# Side-chain replacements in an antibody Fv against a salmonid CARD protein

The binder covered a mostly helical surface of a CARD domain-containing protein from Salmonidae. This surface comprised a short loop with exposed backbone and a leucine, a largely nonpolar helix face, and a neighbouring acidic stretch. Nothing was tested at the bench: all structures and effects on binding were computed.

Target sequence: MKRLSCVSTPSSVPHPANTSIPTGQGFINKHRMDLEMRLGLLQPILMCLHHQRVLKDQEREEVVSQPTKTKQIQTLLDMVVKKGARAQDHFYRALKEADPYLVEDLEEKTSCPEQAGV

Starting Fv: VH: EVQLVESGGDLVKPGGSLKLSCAASGFTFIDYFMSWVRQTPDKRLEWVATIYGNGITTYYPDTVKGRFTISRDNAKNTLYLQMSSLKSEDTAMYYCTRGNDSPEDFLLALDYWGQGTSVTVSS VL: NIMMTQSPSSLAVSAGEKVTMNCKSSQSVLFSMIKIDYLAWYQQKPGQSPKLLIYWASKRYSGVPDRFTGSGSGTDFTLTISSVQTEDLAVYYCHQSRLISRMTFGGGTKLEIK

Predicted structure:
Amino acid sequence: MKRLSCVSTPSSVPHPANTSIPTGQGFINKHRMDLEMRLGLLQPILMCLHHQRVLKDQEREEVVSQPTKTKQIQTLLDMVVKKGARAQDHFYRALKEADPYLVEDLEEKTSCPEQAGV
Amino acid sequence: EVQLVESGGDLVKPGGSLKLSCAASGFTFIDYFMSWVRQTPDKRLEWVATIYGNGITTYYPDTVKGRFTISRDNAKNTLYLQMSSLKSEDTAMYYCTRGNDSPEDFLLALDYWGQGTSVTVSS
Amino acid sequence: NIMMTQSPSSLAVSAGEKVTMNCKSSQSVLFSMIKIDYLAWYQQKPGQSPKLLIYWASKRYSGVPDRFTGSGSGTDFTLTISSVQTEDLAVYYCHQSRLISRMTFGGGTKLEIK
């Protein structure tokens, strides 16, 4: 089962930040270090972001022209964060479709209570 | 040009351990994810491990998870598979494979395979 | 897990004949946001390791002869050899990489030449 139904808890539950939307907002900032170390499938993500008009051709070229995969990842993440909430949501969805285990693993540290027993 | 050469296959007893190696050449090793795929005596292919170029992100099927560890040394262009708690069901030809996520054609397919190294687990 | 089922398990034909073999996945292998099926076909000749033949369901890998055609989408895929040559004697495997963390292969189709 996807984690689509794990939306924010009622307002009385204390979460420090913007937890009402379990989407891509804040995901990059929260997991920045882990993403830089663990992300590795860039091309499906780049194609998704280009298809959704988050990245233009020139921006995609700027990412892939970086000399190392690590620098490519850093450049991509900086661009997405700078572009705002829509871009971050598309990145999250693209990553979740391309590498869902990585997303699941990162989200387990912040998972909602117990609906999950599975 | 692209070459993947496996080594380390052997005859081992159940419960034993074995470490496979794969020497890679002809491409920028760190840019590719690498996988081990095994072929059992009945000729079925089974994926058994993947590691990203970062050397950190790894994936395993449930059949080997906890028993097998994939690793890579990017300075030596070498892929490894450490196998432990070996079972007769692990008897197979083990192939080193290259996964293509390049900007040019991003196949997400295993575009090069080594010649394989044979592992037999038998009492 | 995405199960991959190939049919037939084996077949034998004369050189020059057309051959069709099938691969069915238990779930879609379409990466929906970019509309690419992550379905590949591999050829394994006797005594050799597998070689990539087709990717994205229908694109021939470099050096693959025109007689090999991949088709299909979603869950149903076909490999066609329009005029079988004697060197096409092999087992053919389909493979999904749609779930990179749980890649799976079909059981193979053995092609024999009479």

Binder residues carry H: for the heavy chain or L: for the light chain, and target residues have no prefix. Numbering is sequential along each chain and follows no antibody scheme. The baseline was the best design at each point, initially the starting Fv.

## Design 1: T to N at position H:57, F to N at H:106, S to K at L:32, R to K at L:98

Predicted binding deteriorated after these replacements. L:R98 had formed a salt bridge and a hydrogen bond with E97, whereas lysine only grazed it. H:N106 still lay against Q43 and M47, but offered a polar amide in place of a nonpolar ring. Either change could have contributed.

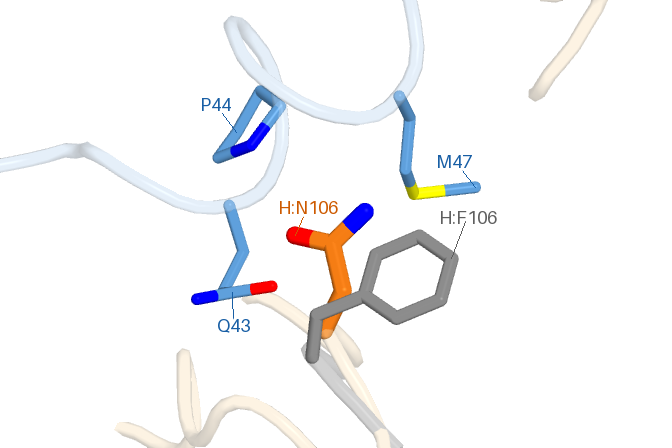
F to N at H:106 beside Q43, P44 and M47, with the old side chain gray, the new one orange and the target blue. Each close-up shows one of several predicted models, with close polar atoms joined by dashes; only those that persist from model to model count as bonds in the text.

## Design 2: D to S at position H:31, Y to R at H:52, F to Y at H:106, L to V at H:108

Introducing this set was predicted to weaken binding greatly. H:Y52 had rested on G40 and L41 and hydrogen-bonded to D99. Arginine instead reached the backbone of E36 and L39, the binder shifted, and H:F33 left L41. A new bond from H:Y106 to R60 apparently could not compensate.

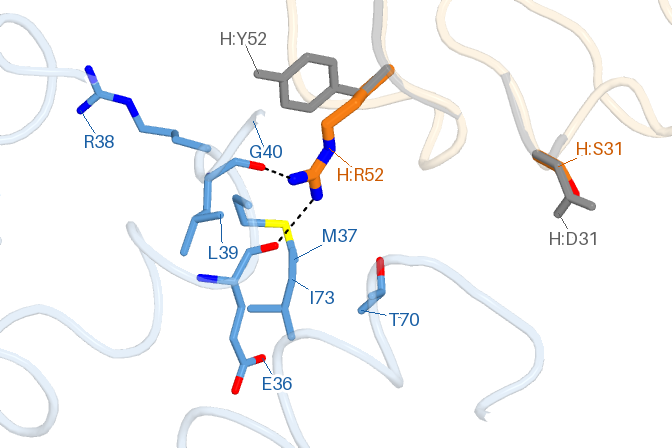
Y to R at H:52 and D to S at H:31 near E36 to G40, with the old binder laid onto the new pose.

## Design 3: F to Y at position H:33, Y to N at H:59

Swapped into the baseline, this pair severely impaired modelled binding. H:F33 had covered L41, while H:Y59 had bonded to D99 and leaned on Y101. Neither new residue kept a stable contact, and H:Y52 also lost its bond to D99. Asparagine was probably too short to stand in for the ring.

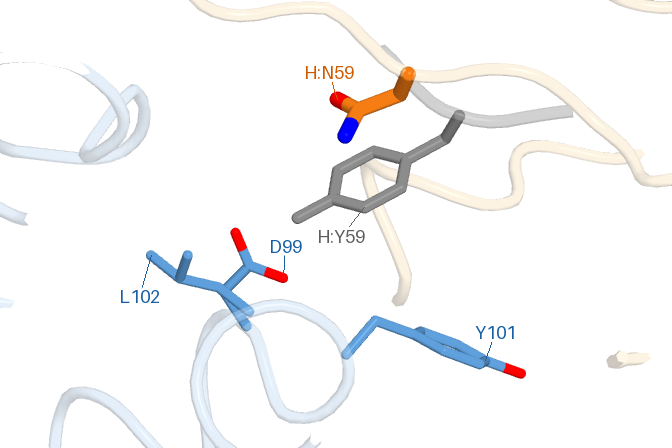
Y to N at H:59 beside D99, Y101 and L102.

## Design 4: D to P at position H:101

Computed affinity after this replacement stood below the baseline's. H:D101 had sat against L41 and Q43 and hydrogen-bonded to the backbone of L42 and Q43. Proline made no lasting contact. A carboxylate suits exposed backbone amides at the start of a helix, which likely explained the loss.

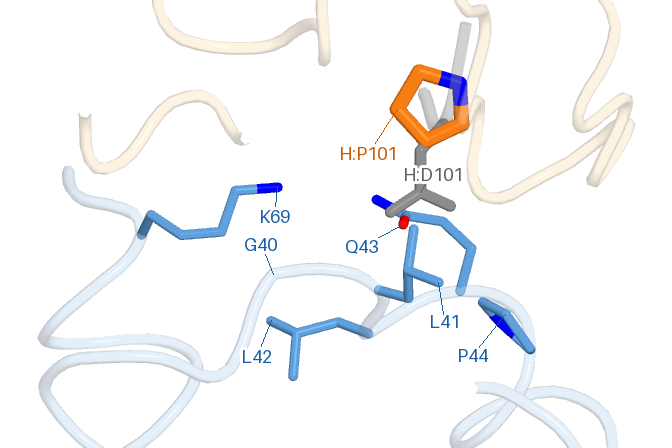
D to P at H:101 beside L41, L42 and Q43.

## Design 5: S to G at position H:102, S to E at L:32

This variant was expected to bind on par with the baseline and was not kept. H:102 only brushed Q43 before and after. L:32 lost its side-chain hydrogen bond to E97 but retained the one from its backbone, suggesting that the serine hydroxyl was dispensable.

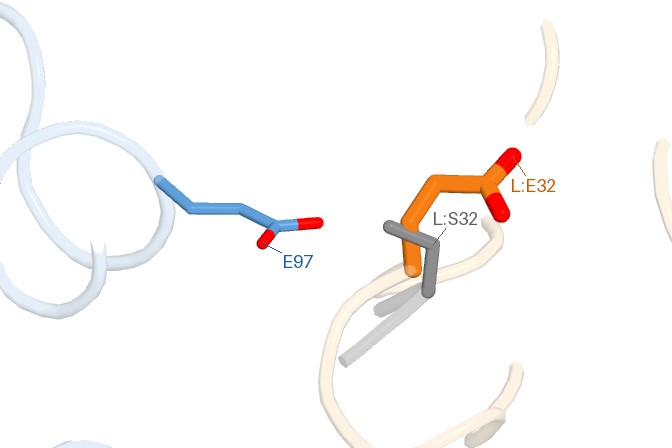
S to E at L:32 beside E97.

## Design 6: D to Y at position H:101, M to H at L:33, R to N at L:98, I to W at L:100

Predicted binding deteriorated sharply with these replacements. They removed both the aspartate that held the L42 and Q43 backbone and the arginine paired with E97. The complex could not be modelled reliably, so the new contacts were unknown.

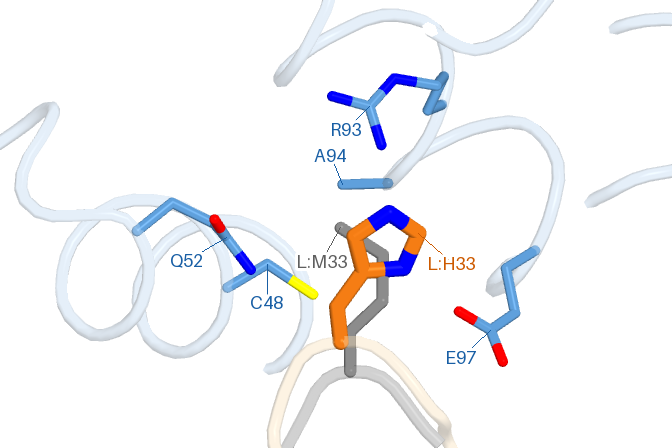
M to H at L:33 beside C48, A94 and E97.

## Design 7: M to Q at position L:33

With glutamine introduced, binding was predicted to improve. Methionine had lain against C48, A94 and E97. Glutamine stayed against C48 and E97, bonded to the R93 backbone, and engaged E97 through both side chain and backbone. An amide of similar length seemed to suit this partly polar site better. This design became the baseline.

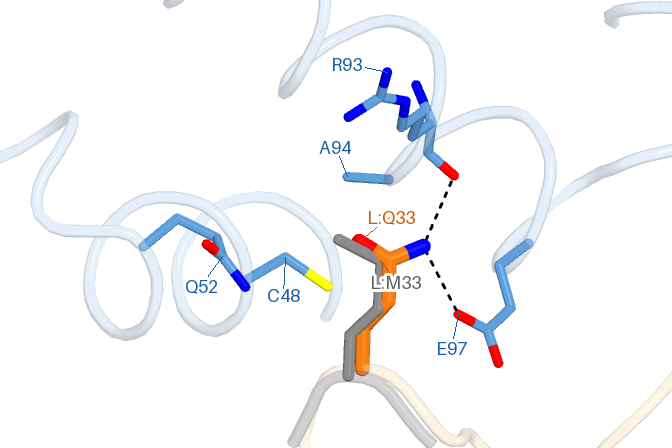
M to Q at L:33 beside C48, R93 and E97.

## Design 8: F to H at position L:31, I to V at L:34

Placed in the new baseline, this pair greatly impaired computed binding. L:F31 had spanned P44, C48, E97 and A98, but histidine kept only C48 and E97. L:V34 traded C48 for H51, and L:Q33 lost its hydrogen bonds. The original nonpolar side chains may have held this binder loop in position.

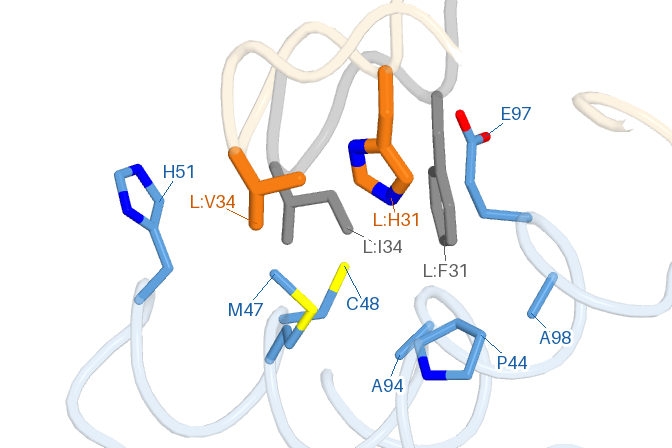
F to H at L:31 and I to V at L:34 beside P44, M47, C48 and E97.

## Design 9: T to D at position H:57

Predicted affinity with aspartate fell below the baseline's. It gained a salt bridge to R38 but gave up threonine's hydrogen bond to the R38 backbone, and H:Y59 lost its bond to D99. The charge pair was apparently worth less than the bonds it displaced.

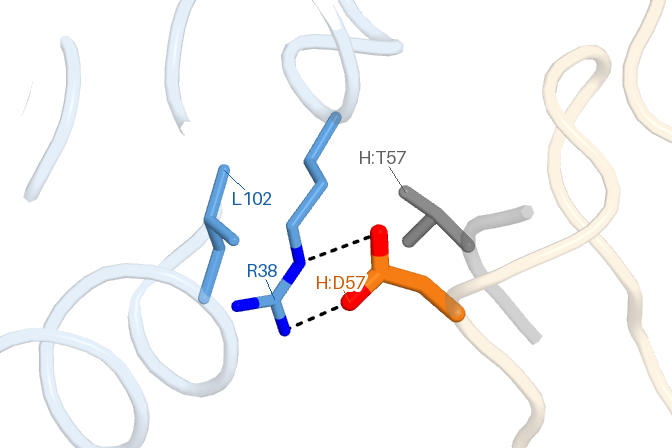
T to D at H:57 beside R38 and L102.

## Design 10: F to I at position H:33, T to I at H:57, Y to N at H:59, R to K at L:98

Binding of this variant was expected to be far weaker than the baseline's. H:I33 scarcely reached L41, H:I57 lacked the bond to the R38 backbone, and H:N59 let go of D99 and Y101. L:K98 touched E97 without a salt bridge, suggesting that charge alone could not replace arginine. No single loss could be assigned the blame.

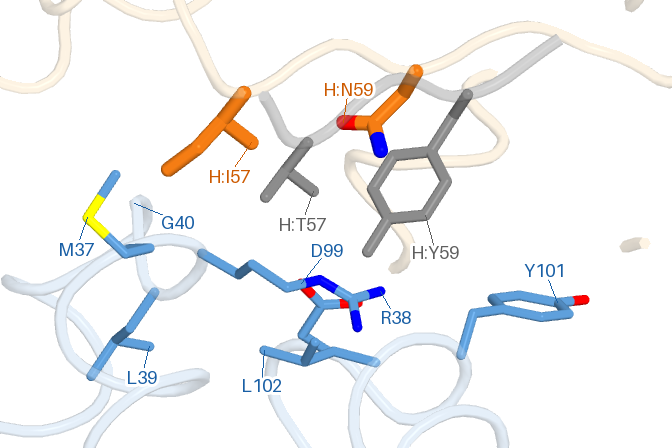
T to I at H:57 and Y to N at H:59 beside R38, D99 and Y101.

## Design 11: L to H at position H:107, S to E at L:32

Modelled binding improved after these replacements, and both were carried forward. H:107 had no stable target contact before or after, and L:E32 again kept only its backbone bond to E97. The contacts did not explain the gain, and neither replacement was tried alone.

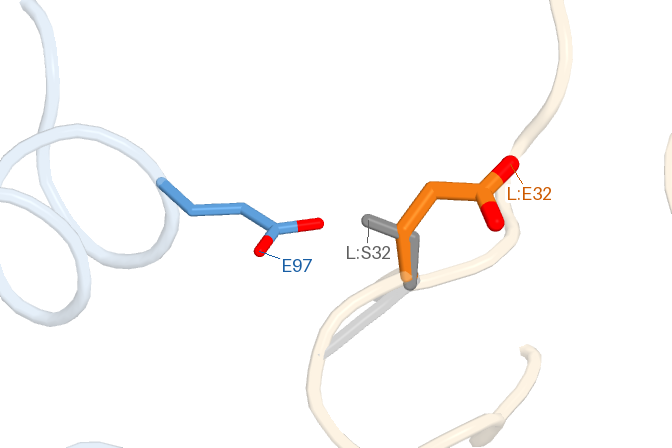
S to E at L:32 next to E97.

## Design 12: I to D at position H:56, P to L at H:103, F to V at L:31, R to L at L:98

Introducing this group was predicted to weaken binding severely. H:I56 had covered M37, H:P103 had met Q43 and V64, and L:F31 and L:R98 had converged on E97. No dependable placement emerged, so lost nonpolar packing and the missing charge pair remained only plausible causes.

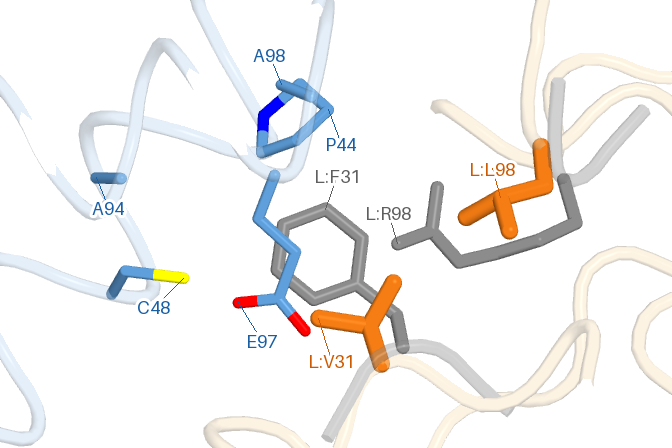
F to V at L:31 and R to L at L:98 beside P44, C48 and E97.

## Design 13: S to Q at position H:102

Swapped into the baseline, glutamine left computed binding essentially unaltered and was not retained. Like serine, it merely skimmed Q43, consistent with a peripheral position.

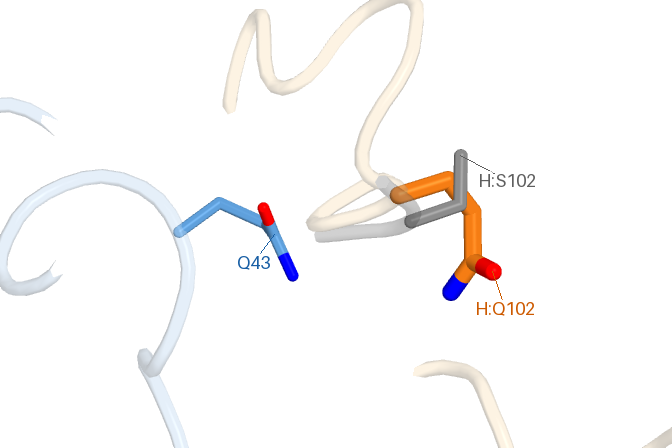
S to Q at H:102 beside Q43.

## Design 14: T to K at position H:58, Y to W at H:59, Y to F at L:38, I to V at L:100

Predicted affinity after these replacements stood above the baseline's, and all four were adopted. H:W59 gave up tyrosine's bond to D99 but extended its packing from Y101 to L102 and D105. L:V100 stayed on L41, while H:K58 and L:F38 made no stable contact. Nearby, H:N54 gained a bond to the L39 backbone. The broader ring was a plausible contributor, though it was not tried alone.

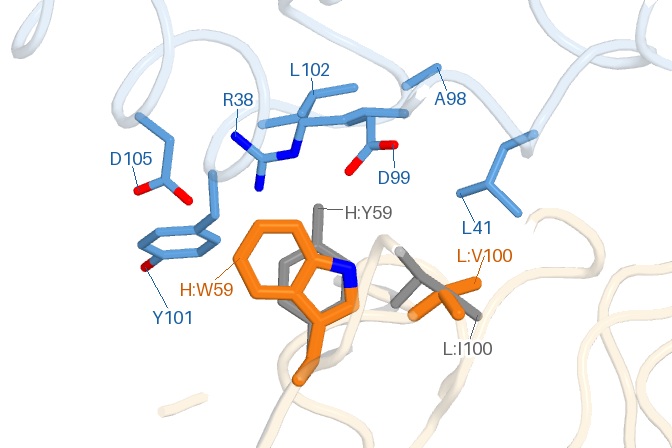
Y to W at H:59 and I to V at L:100 beside L41, Y101, L102 and D105.

## Design 15: Y to F at position H:52, S to N at H:102, F to L at L:31, I to P at L:34

This variant was expected to bind far more weakly than the baseline. Lacking a hydroxyl, H:F52 lost the bond to D99, and neither L:L31 nor L:P34 kept contact with C48. The binder settled differently and H:F33 came off L41, perhaps because both chains had lost footholds.

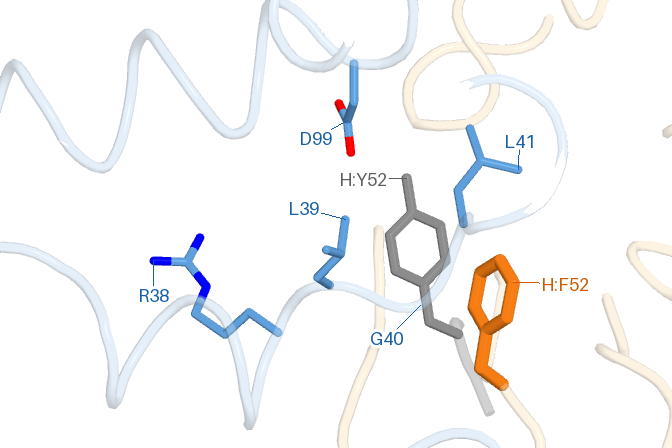
Y to F at H:52 beside G40, L41 and D99.

## Design 16: D to L at position H:101, F to I at L:31, I to V at L:34, R to P at L:98

Computed binding deteriorated steeply after this set. In the baseline, H:D101 paired with K69 as well as holding the L42 and Q43 backbone, and L:R98 paired with E97. Leucine and proline side chains could supply none of that chemistry, though the modelled complex was too uncertain to show their contacts.

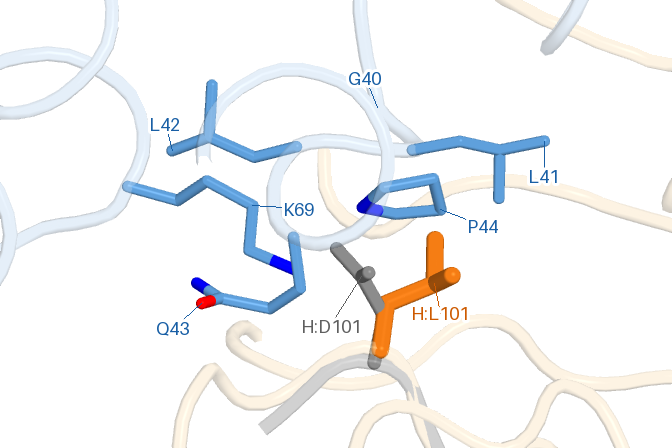
D to L at H:101 near L42, Q43 and K69, with the variant laid onto the earlier design's pose.

## Design 17: Y to Q at position H:52, D to Y at H:101, I to W at L:34, L to A at L:99

With these replacements introduced, binding was predicted to weaken greatly. They removed the ring over G40 and L41, the carboxylate at H:101 and the leucine against P100, and added bulk where L:I34 had met M47 and C48. With no trustworthy arrangement of the complex, the cause stayed unresolved.

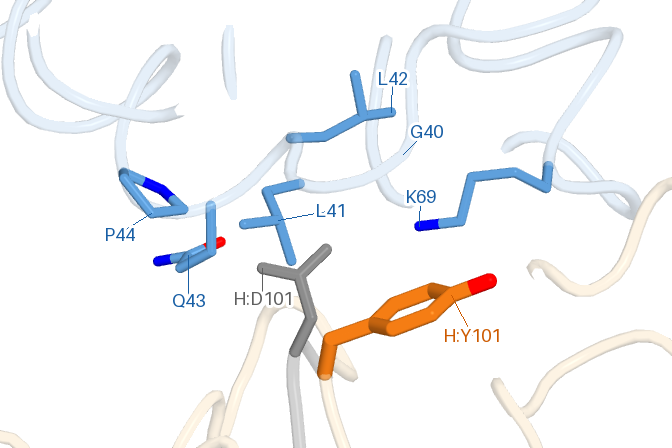
D to Y at H:101 beside L42, Q43 and K69.

## The resulting design

Design 14 was the best overall, with predicted binding far better than the start's. It combined L:Q33 from design 7, H:H107 and L:E32 from design 11, and its own H:K58, H:W59, L:F38 and L:V100.

Final Fv: VH: EVQLVESGGDLVKPGGSLKLSCAASGFTFIDYFMSWVRQTPDKRLEWVATIYGNGITKWYPDTVKGRFTISRDNAKNTLYLQMSSLKSEDTAMYYCTRGNDSPEDFHLALDYWGQGTSVTVSS VL: NIMMTQSPSSLAVSAGEKVTMNCKSSQSVLFEQIKIDFLAWYQQKPGQSPKLLIYWASKRYSGVPDRFTGSGSGTDFTLTISSVQTEDLAVYYCHQSRLVSRMTFGGGTKLEIK

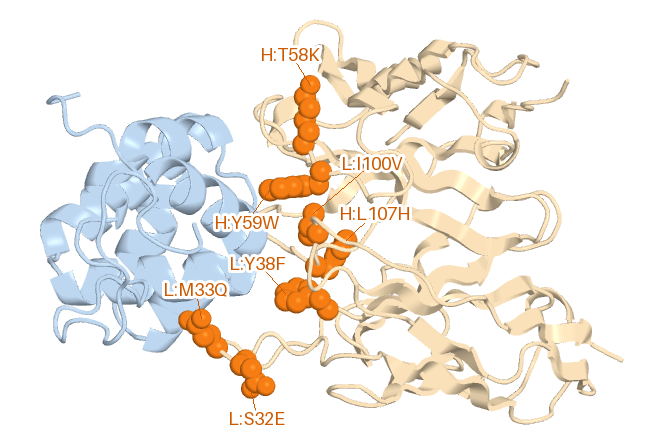
The whole final complex, with the target pale blue, the binder pale orange and side chains that differ from the start as orange spheres.

## What the predictions favored

Around the target's L41 loop, the predictions favored small polar side chains that bonded to backbone. The clearest cases were H:D101 and H:T57, each supported by a single replacement. The best design also kept aromatic rings at H:33 and H:52 against L41, a tyrosine hydroxyl at H:52 for D99, and a large aromatic at H:59 against Y101.

Across P44, M47 and C48, they favored nonpolar cover from L:F31, L:I34 and H:F106, although that evidence came from combined replacements. Near E97, they favored glutamine at L:33 and arginine at L:98. Every design lacking that arginine fared worse, even with lysine, though each carried other changes.

H:102 tolerated glycine and glutamine without evident gain. The changes to avoid were removing the H:101 carboxylate, shrinking the interface aromatics, and trading the hydrogen bond between H:57 and the R38 backbone for a salt bridge.